Side-chain replacements in a nanobody against a bacterial DsbA family protein

The target was a bacterial protein of the DsbA family, whose members typically help form disulfide bonds in exported proteins. Its site combined a largely hydrophobic helix face with neighbouring loops that offered exposed backbone, aromatic rings and a few charges.

Target sequence: MSKLRVPVGPHDHIRGPANAAVTLVEYGDYQCPYCAAAHPVVRMLEGRYSSVLRLVYRHFPLVEVHPFAVIAAETAEYAGENGRFWEMHDAIFANNHRLSPQLLFALAGTLGLSQLGLRDSIEHSRHADKIQSDFMGGVRSGVNGTPTFFINGQRHDGGFNLPEMSAAVDDALQTVAPAH

Starting nanobody sequence: QVQLVESGGGLVQAGGSLRLSCAASGSTSGLSIMGWYRQAPGKQRELVAAITSVGITDYADSVKGRFTISRGNAKNTVYLQMNSLSVEDTAVYYCAANRLTPGPRGERRDELAYWGQGTQVTVSS

Folding the sequences together gives this model.
């Protein structure tokens, strides 16, 4: 069973309590319909486990099958420069079925971000190093498809429906926590 | 159905060099990543180097600056140039290739990752 090989660090996008007992790492692709299908499940887990779970999202663009995955990742990183990574992240997945460059610029506008700034960021590949580092860290960790989840460093090999993911989170809570 | 065949292993003195080759045959289109793993006796298999179809590389920290991965023009062959070898580099080296896919990962995971049979590299002092 593959273990996470790149520890969560200061350059990661993290949502949830900083000291959460459970860290859920997602390697994902914004153009992947399976990642979009998993997104509402991840949001429900964040709600259910809000005091004990944090989400880390890492880019794993499948460039050979998804032509817009990299520019979507760059758009999320651009939004992150302005403190809006998670809003853009959620908006991209909510619109996965109609993902296009035009959609990404429209989402930036809706979030109050400079569309000229986004174009400059994409044209100069300003976030390429972060995206490539996430991708290769996923490869090192045994990621070969999207979405892939690690729960406290252990790859989740089950389905990404709410019952199975909740059971995996519950198991992680029992394993790491508990001091009585 | 992809077959991976390694060559170039052998015995070498510390400080020396070897070049490993891996040729992929069969249904080789769409191999997004090729790379090299190694396993020393009693240790877990570890990634040594990987290269994507677009030339992006990654290396284990223990080999950075000493090893170089490259991919042939047809993208079906990968090479590992190993310089400044030490006894800690002694291992069986495996070529690996993956098709990266969207979708859930189930019990068919092994069919999406391909492995060679391995080639022994032995570094003597």
């Amino acid at each position: 069973m593959s273990k996470l090989r790149v520890p969560v660090g200061p350059h990661d996008h993290i949502r949830g309590p900083a000291n959460a007992a459970v860290t859920l790492v997602e390697y994902g692709d914004y153009q992947c319909p399976y990642c979009a299908a998993a997104h509402p499940v991840v949001r429900m887990l964040e709600g259910r486990y809000s005091s004990v779970l944090r989400l880390v999202y890492r880019h794993f663009p499948l460039v050979e099958v998804h032509p817009f995955a990299v520019i979507a990742a760059e758009t999320a990183e651009y939004a992150g420069e302005n403190g809006r990574f998670w809003e853009m992240h959620d908006a991209i997945f909510a619109n996965n079925h109609r993902l296009s460059p035009q959609l990404l610029f429209a989402l930036a506008g809706t979030l109050g971000l400079s569309q000229l700034g986004l174009r400059d960021s994409i044209e100069h590949s300003r976030h390429a190093d972060k995206i490539q580092s996430d991708f290769m860290g996923g490869v090192r960790s045994g990621v070969n498809g999207t979405p892939t989840f690690f729960i406290n460093g252990q790859r989740h090999d089950g389905g990404f429906n709410l019952p199975e993911m909740s059971a995996a989170v519950d198991d992680a809570l029992q394993t790491v926590a508990p001091a009585h | 159905q992809v077959q991976l065949v390694e060559s170039g292993g052998g015995l070498v003195q510390a400080g020396g060099s070897l070049r490993l080759s891996c040729a992929a045959s069969g249904s080789t289109s769409g191999l997004s990543i090729m790379g090299w793993y190694r396993q020393a006796p009693g240790k877990q298999r570890e990634l040594v180097a990987a290269i994507t179809s677009v030339g992006i590389t990654d290396y284990a920290d223990s080999v950075k600056g000493r090893f170089t991965i490259s991919r042939g023009n047809a993208k079906n062959t990968v090479y590992l140039q190993m310089n400044s070898l030490s006894v800690e580099d002694t291992a069986v080296y495996y070529c690996a290739a993956n098709r990266l896919t969207p979708g859930p990962r189930g019990e068919r995971r092994d069919e999406l990752a391909y492995w060679g049979q391995g080639t022994q590299v032995t570094v003597s002092s």

Residues are numbered sequentially along each chain, with no antibody scheme applied. All structures and outcomes came from computational prediction, and none was measured.

At the start, the binder's Ile33 in CDR1 and Ile56 and Asp58 in CDR2 lay against the target helix running from Gln132 to Arg140, while Ser32 and Ser53 hydrogen-bonded to target Glu64. In CDR3, Thr101 and Gly103 paired backbone to backbone with the target loop bearing Asn144 and Thr146. Each variant was built on the best design so far.

The first variant was Ile56Trp in CDR2, where the isoleucine had rested on target Gln132 and Met136. The replacement pushed predicted binding sharply upward and was carried forward. The tryptophan lay against Gln132 and Phe135, and binder Thr52 also came into contact with Phe135. The broad indole probably covered this helix face better than a small branched side chain could.

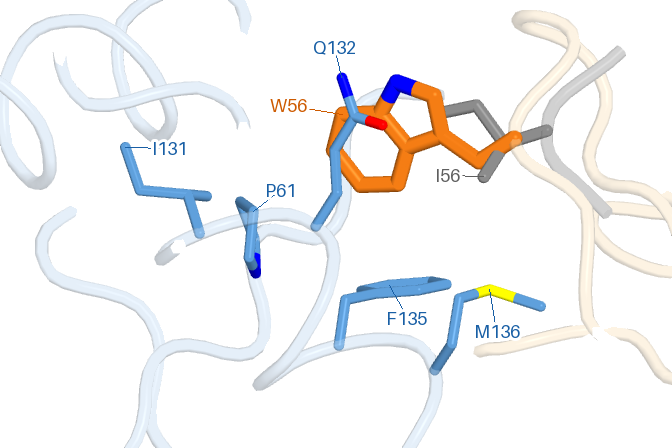
Ile56Trp, with the old side chain in gray, the new one in orange and target residues, including Gln132, Phe135 and Met136, in blue. Each close-up shows one of several predicted models, with close polar atoms joined by dashes; only those that persist from model to model count as bonds in the text.

Leu100Phe changed a CDR3 leucine seated among target Phe60, Leu62, Phe135 and Asn144. With it, the binder was expected to bind more tightly, and the replacement was kept. The ring gave up Leu62 and reached Val139 while retaining the other neighbours. A hollow lined with phenylalanines plausibly suited an aromatic partner.

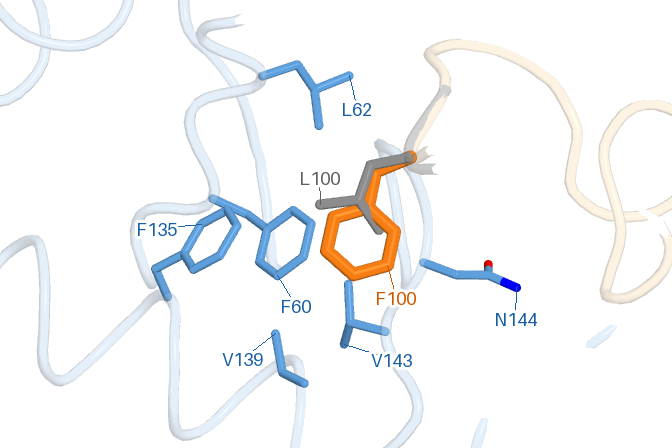
Leu100Phe among target Phe60, Leu62, Phe135, Val139 and Asn144.

Leu112Trp, further along CDR3, replaced a leucine with no persistent target contact. Predicted binding was better than that of the best design so far, so this too was retained. The tryptophan only grazed target Val139, but elsewhere binder Pro102, Arg105 and Arg108 gained contacts with target Cys32, Phe160 and Asn144, respectively. The benefit may have been indirect, through the way the loop settled.

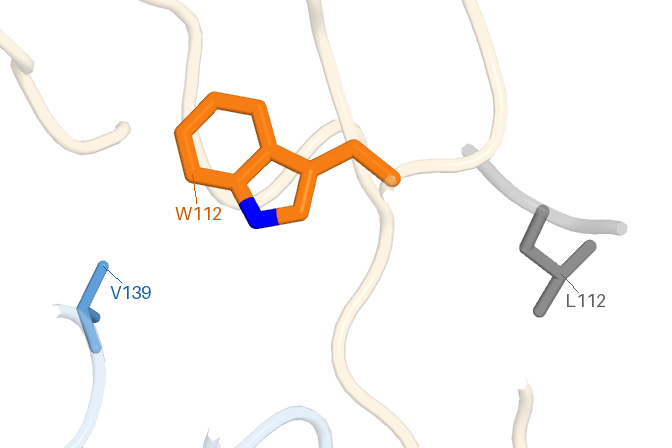
Leu112Trp near target Val139, with the old binder laid onto the new pose.

Pro102Asp put a charge in CDR3 where proline had touched target Cys32, Tyr34, Leu62 and His66. Basically, it moved computed binding nowhere, and proline stayed. The aspartate lost Leu62, kept the others and hydrogen-bonded to His66, so a polar gain may have offset a hydrophobic loss.

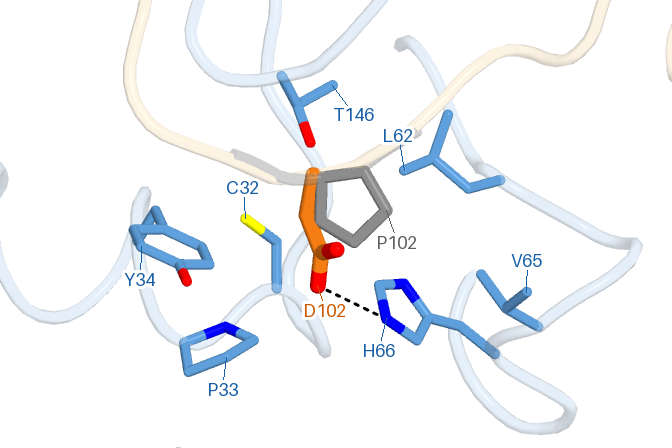
Pro102Asp beside target Cys32, Tyr34, Leu62 and His66.

Thr52Ile altered a CDR2 threonine that by now lay against target Phe135 and Met136. The binder was expected to bind less tightly, and the variant was set aside. Isoleucine kept only the Phe135 contact. Perhaps its extra bulk fitted poorly, or the threonine hydroxyl had helped shape CDR2.

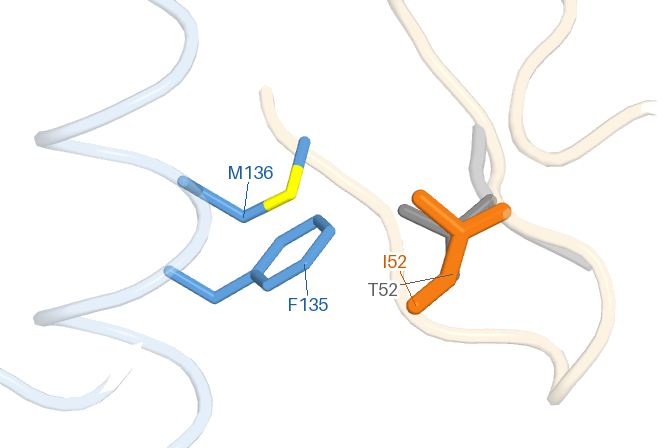
Thr52Ile against target Phe135 and Met136.

Asp110Lys reversed the charge of a CDR3 residue that formed a salt bridge with target Arg155. Modelled binding was worse than that of the best design so far, and aspartate remained. The lysine made a backbone hydrogen bond to target Asn144, while binder Arg109 lost its own. Binder Glu111 reached target Gly142, but Pro102 and Arg105 slipped off target Cys32 and Phe160. The likeliest cause was trading attraction to Arg155 for repulsion.

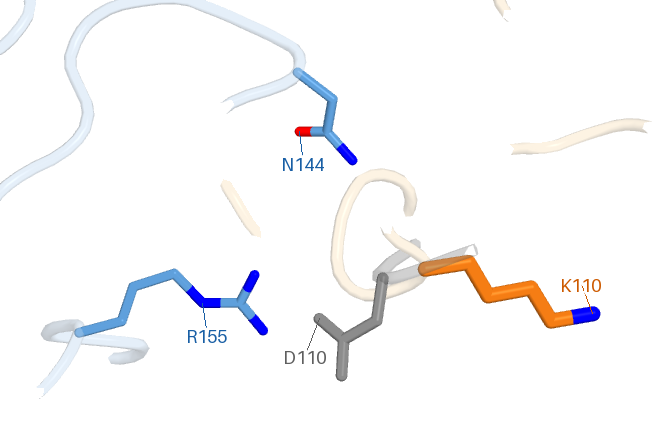
Asp110Lys with target Asn144 and Arg155.

Trp56His returned to CDR2, where the tryptophan now spanned target Pro61, Gln132 and Phe135. It pushed predicted binding downward and was dropped. Histidine touched only Gln132. Taken with the earlier isoleucine, this suggested that the position needed a large nonpolar surface, which a small, polar ring could not supply.

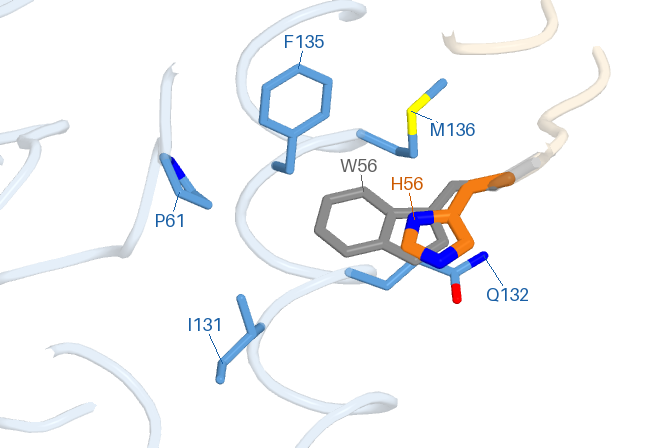
Trp56His beside target Pro61, Gln132 and Phe135.

Pro104Arg replaced a CDR3 proline resting on target Tyr34. The binder was expected to bind about as tightly, and proline was retained. Arginine merely brushed target Tyr34 and Phe160, while target Asn144 gained a hydrogen bond from binder Asn98 and lost its packing with Arg108. The proline's contact was probably peripheral, or these small shifts cancelled out.

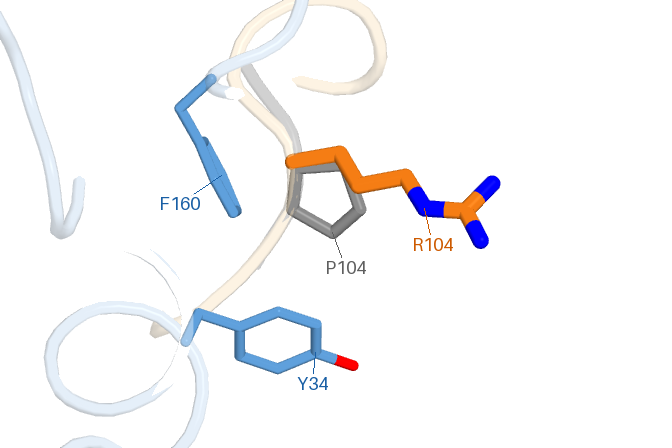
Pro104Arg near target Tyr34 and Phe160.

Asn98Asp changed a residue at the base of CDR3 that had only a glancing contact with target Asn144. Predicted binding was on par with that of the best design so far, which stood. Aspartate made the same faint contact, and binder Asp58 stopped packing against target Arg140. Being polar and nearly identical in shape, aspartate could presumably fill the asparagine's role.

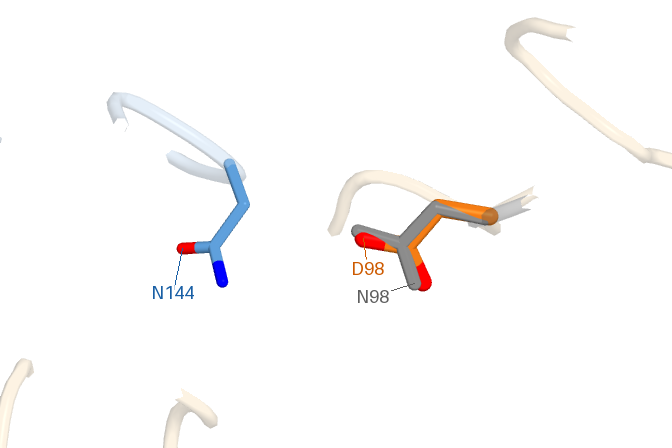
Asn98Asp near target Asn144.

Phe100Tyr added a hydroxyl to the CDR3 ring lying among target Phe60, Phe135, Val139 and Asn144. This left computed binding basically where it was, and phenylalanine stayed. Tyrosine kept the same neighbours, consistent with the ring providing the advantage over leucine and the hydroxyl simply being tolerated.

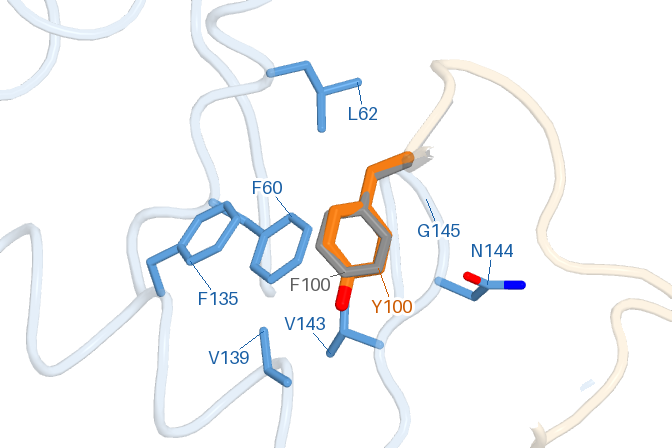
Phe100Tyr among target Phe60, Phe135, Val139 and Asn144.

Asn98Ile put a branched hydrophobic residue in place of the asparagine that skimmed target Asn144. The binder was expected to bind far less tightly, and the replacement was discarded. Isoleucine had no lasting target contact, and binder Thr101 lost its backbone hydrogen bond with target Thr146. Binder Pro102 and Arg105 also left target Cys32 and Phe160, although Pro104 reached Phe160. Since aspartate had been tolerated, a small polar residue here probably supported the loop shape needed for backbone pairing.

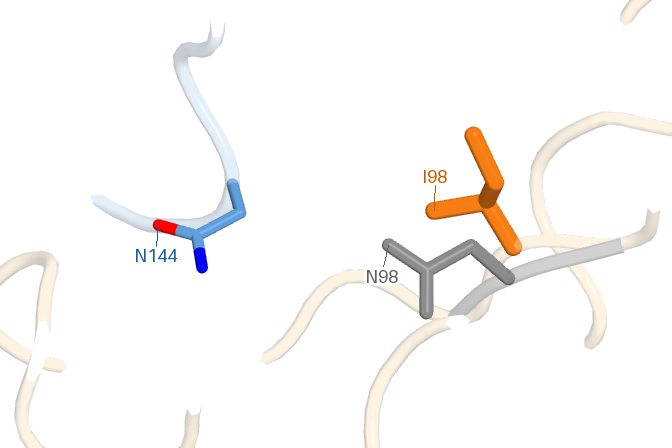
Asn98Ile near target Asn144.

Arg105Ala trimmed a CDR3 arginine that lay against target Asp157 and Phe160, forming a salt bridge with the former while sitting close to the like charge of target Arg155. Modelled binding roughly matched that of the best design so far, and arginine was kept. Alanine still touched Phe160. Losing an attraction and a repulsion together may have made little net difference.

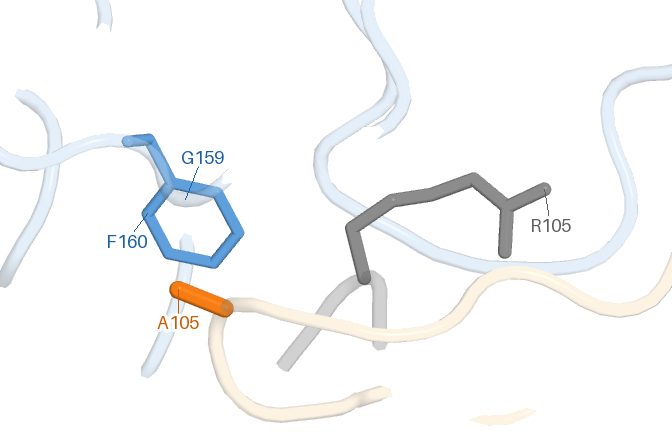
Arg105Ala by target Gly159 and Phe160, with the old binder laid onto the new pose.

Arg105Thr exchanged the same arginine, with its Asp157 and Phe160 contacts, for a small polar residue. It moved predicted binding neither up nor down appreciably and was not adopted. Threonine lightly touched target Pro147, His156, Asp157, Gly158 and Phe160, and binder Pro102 lost target Cys32. As with alanine, the salt bridge appeared dispensable.

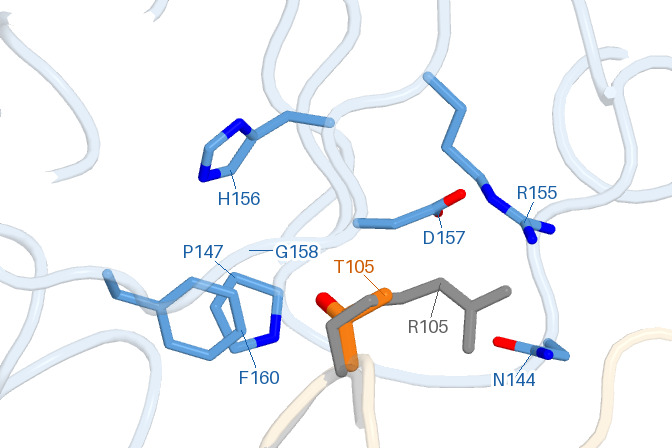
Arg105Thr with target Pro147, Arg155, Asp157 and Phe160.

Arg99Leu removed a CDR3 charge from a position that only grazed target Asn144. The binder was expected to bind about as tightly as before, and arginine remained. Leucine made the same marginal contact, so this side chain probably contributed little to the interface.

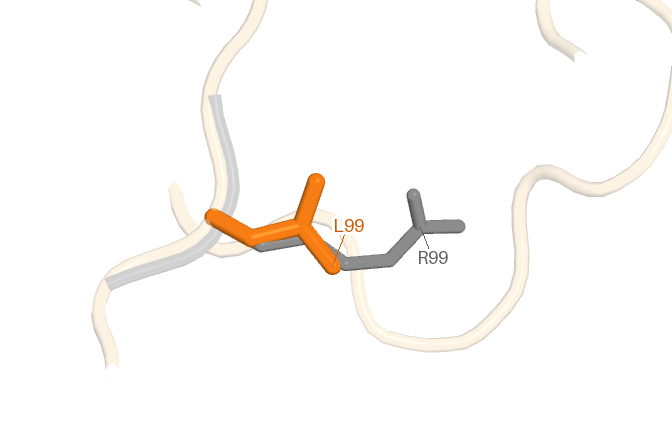
Arg99Leu, with no target residue close enough to be drawn.

Ser32Trp enlarged the CDR1 serine that hydrogen-bonded to target Glu64. Predicted binding was far worse than that of the best design so far, and serine stayed. The tryptophan lost that bond and lay against target Phe60, Phe135, Val139 and Asn144, while binder Asp58, Pro102 and Arg105 lost packing with target Arg140, Cys32 and Phe160. Binder Phe100 already used the patch that the indole reached, so crowding may have unsettled the wider interface.

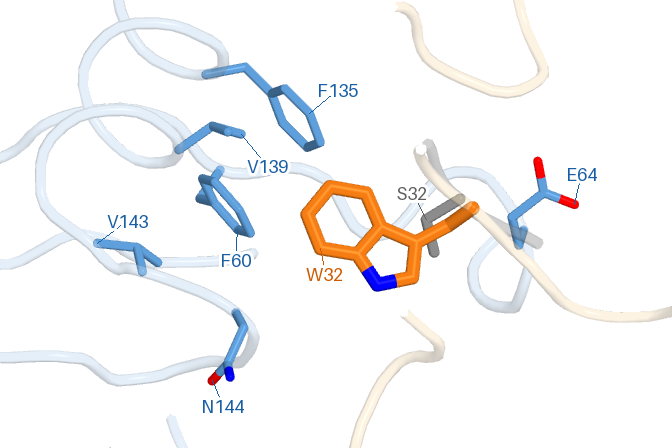
Ser32Trp with target Phe60, Glu64, Phe135, Val139 and Asn144.

The best design overall was Ile56Trp + Leu100Phe + Leu112Trp. Its predicted binding was far better than that of the start, and its interface was modelled with confidence.

Final nanobody sequence: QVQLVESGGGLVQAGGSLRLSCAASGSTSGLSIMGWYRQAPGKQRELVAAITSVGWTDYADSVKGRFTISRGNAKNTVYLQMNSLSVEDTAVYYCAANRFTPGPRGERRDEWAYWGQGTQVTVSS

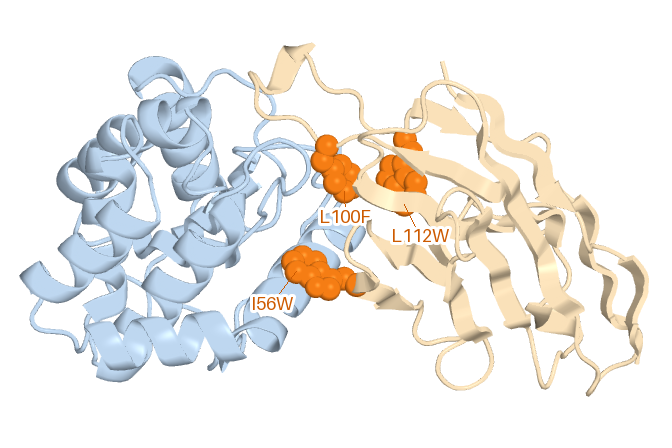
The final complex, with the target in pale blue, the binder in pale orange and the side chains of Trp56, Phe100 and Trp112 as orange spheres.

Against this target, the predictions favored aromatic side chains around its Phe135: tryptophan at binder position 56 on the helix face, and phenylalanine or tyrosine at 100 beside target Phe60. Tryptophan at 112 also helped, apparently indirectly. Around these, they favored a binder with serine at 32 facing target Glu64, threonine at 52, aspartate at 110 opposite target Arg155, and asparagine or aspartate at 98, probably to preserve the backbone pairing of CDR3. Binder positions 99, 102, 104 and 105 accepted the replacements tried without gain. The changes to avoid were a smaller side chain at 56, isoleucine at 52, a positive charge at 110 and, above all, a branched hydrophobic residue at 98 or a bulky ring at 32.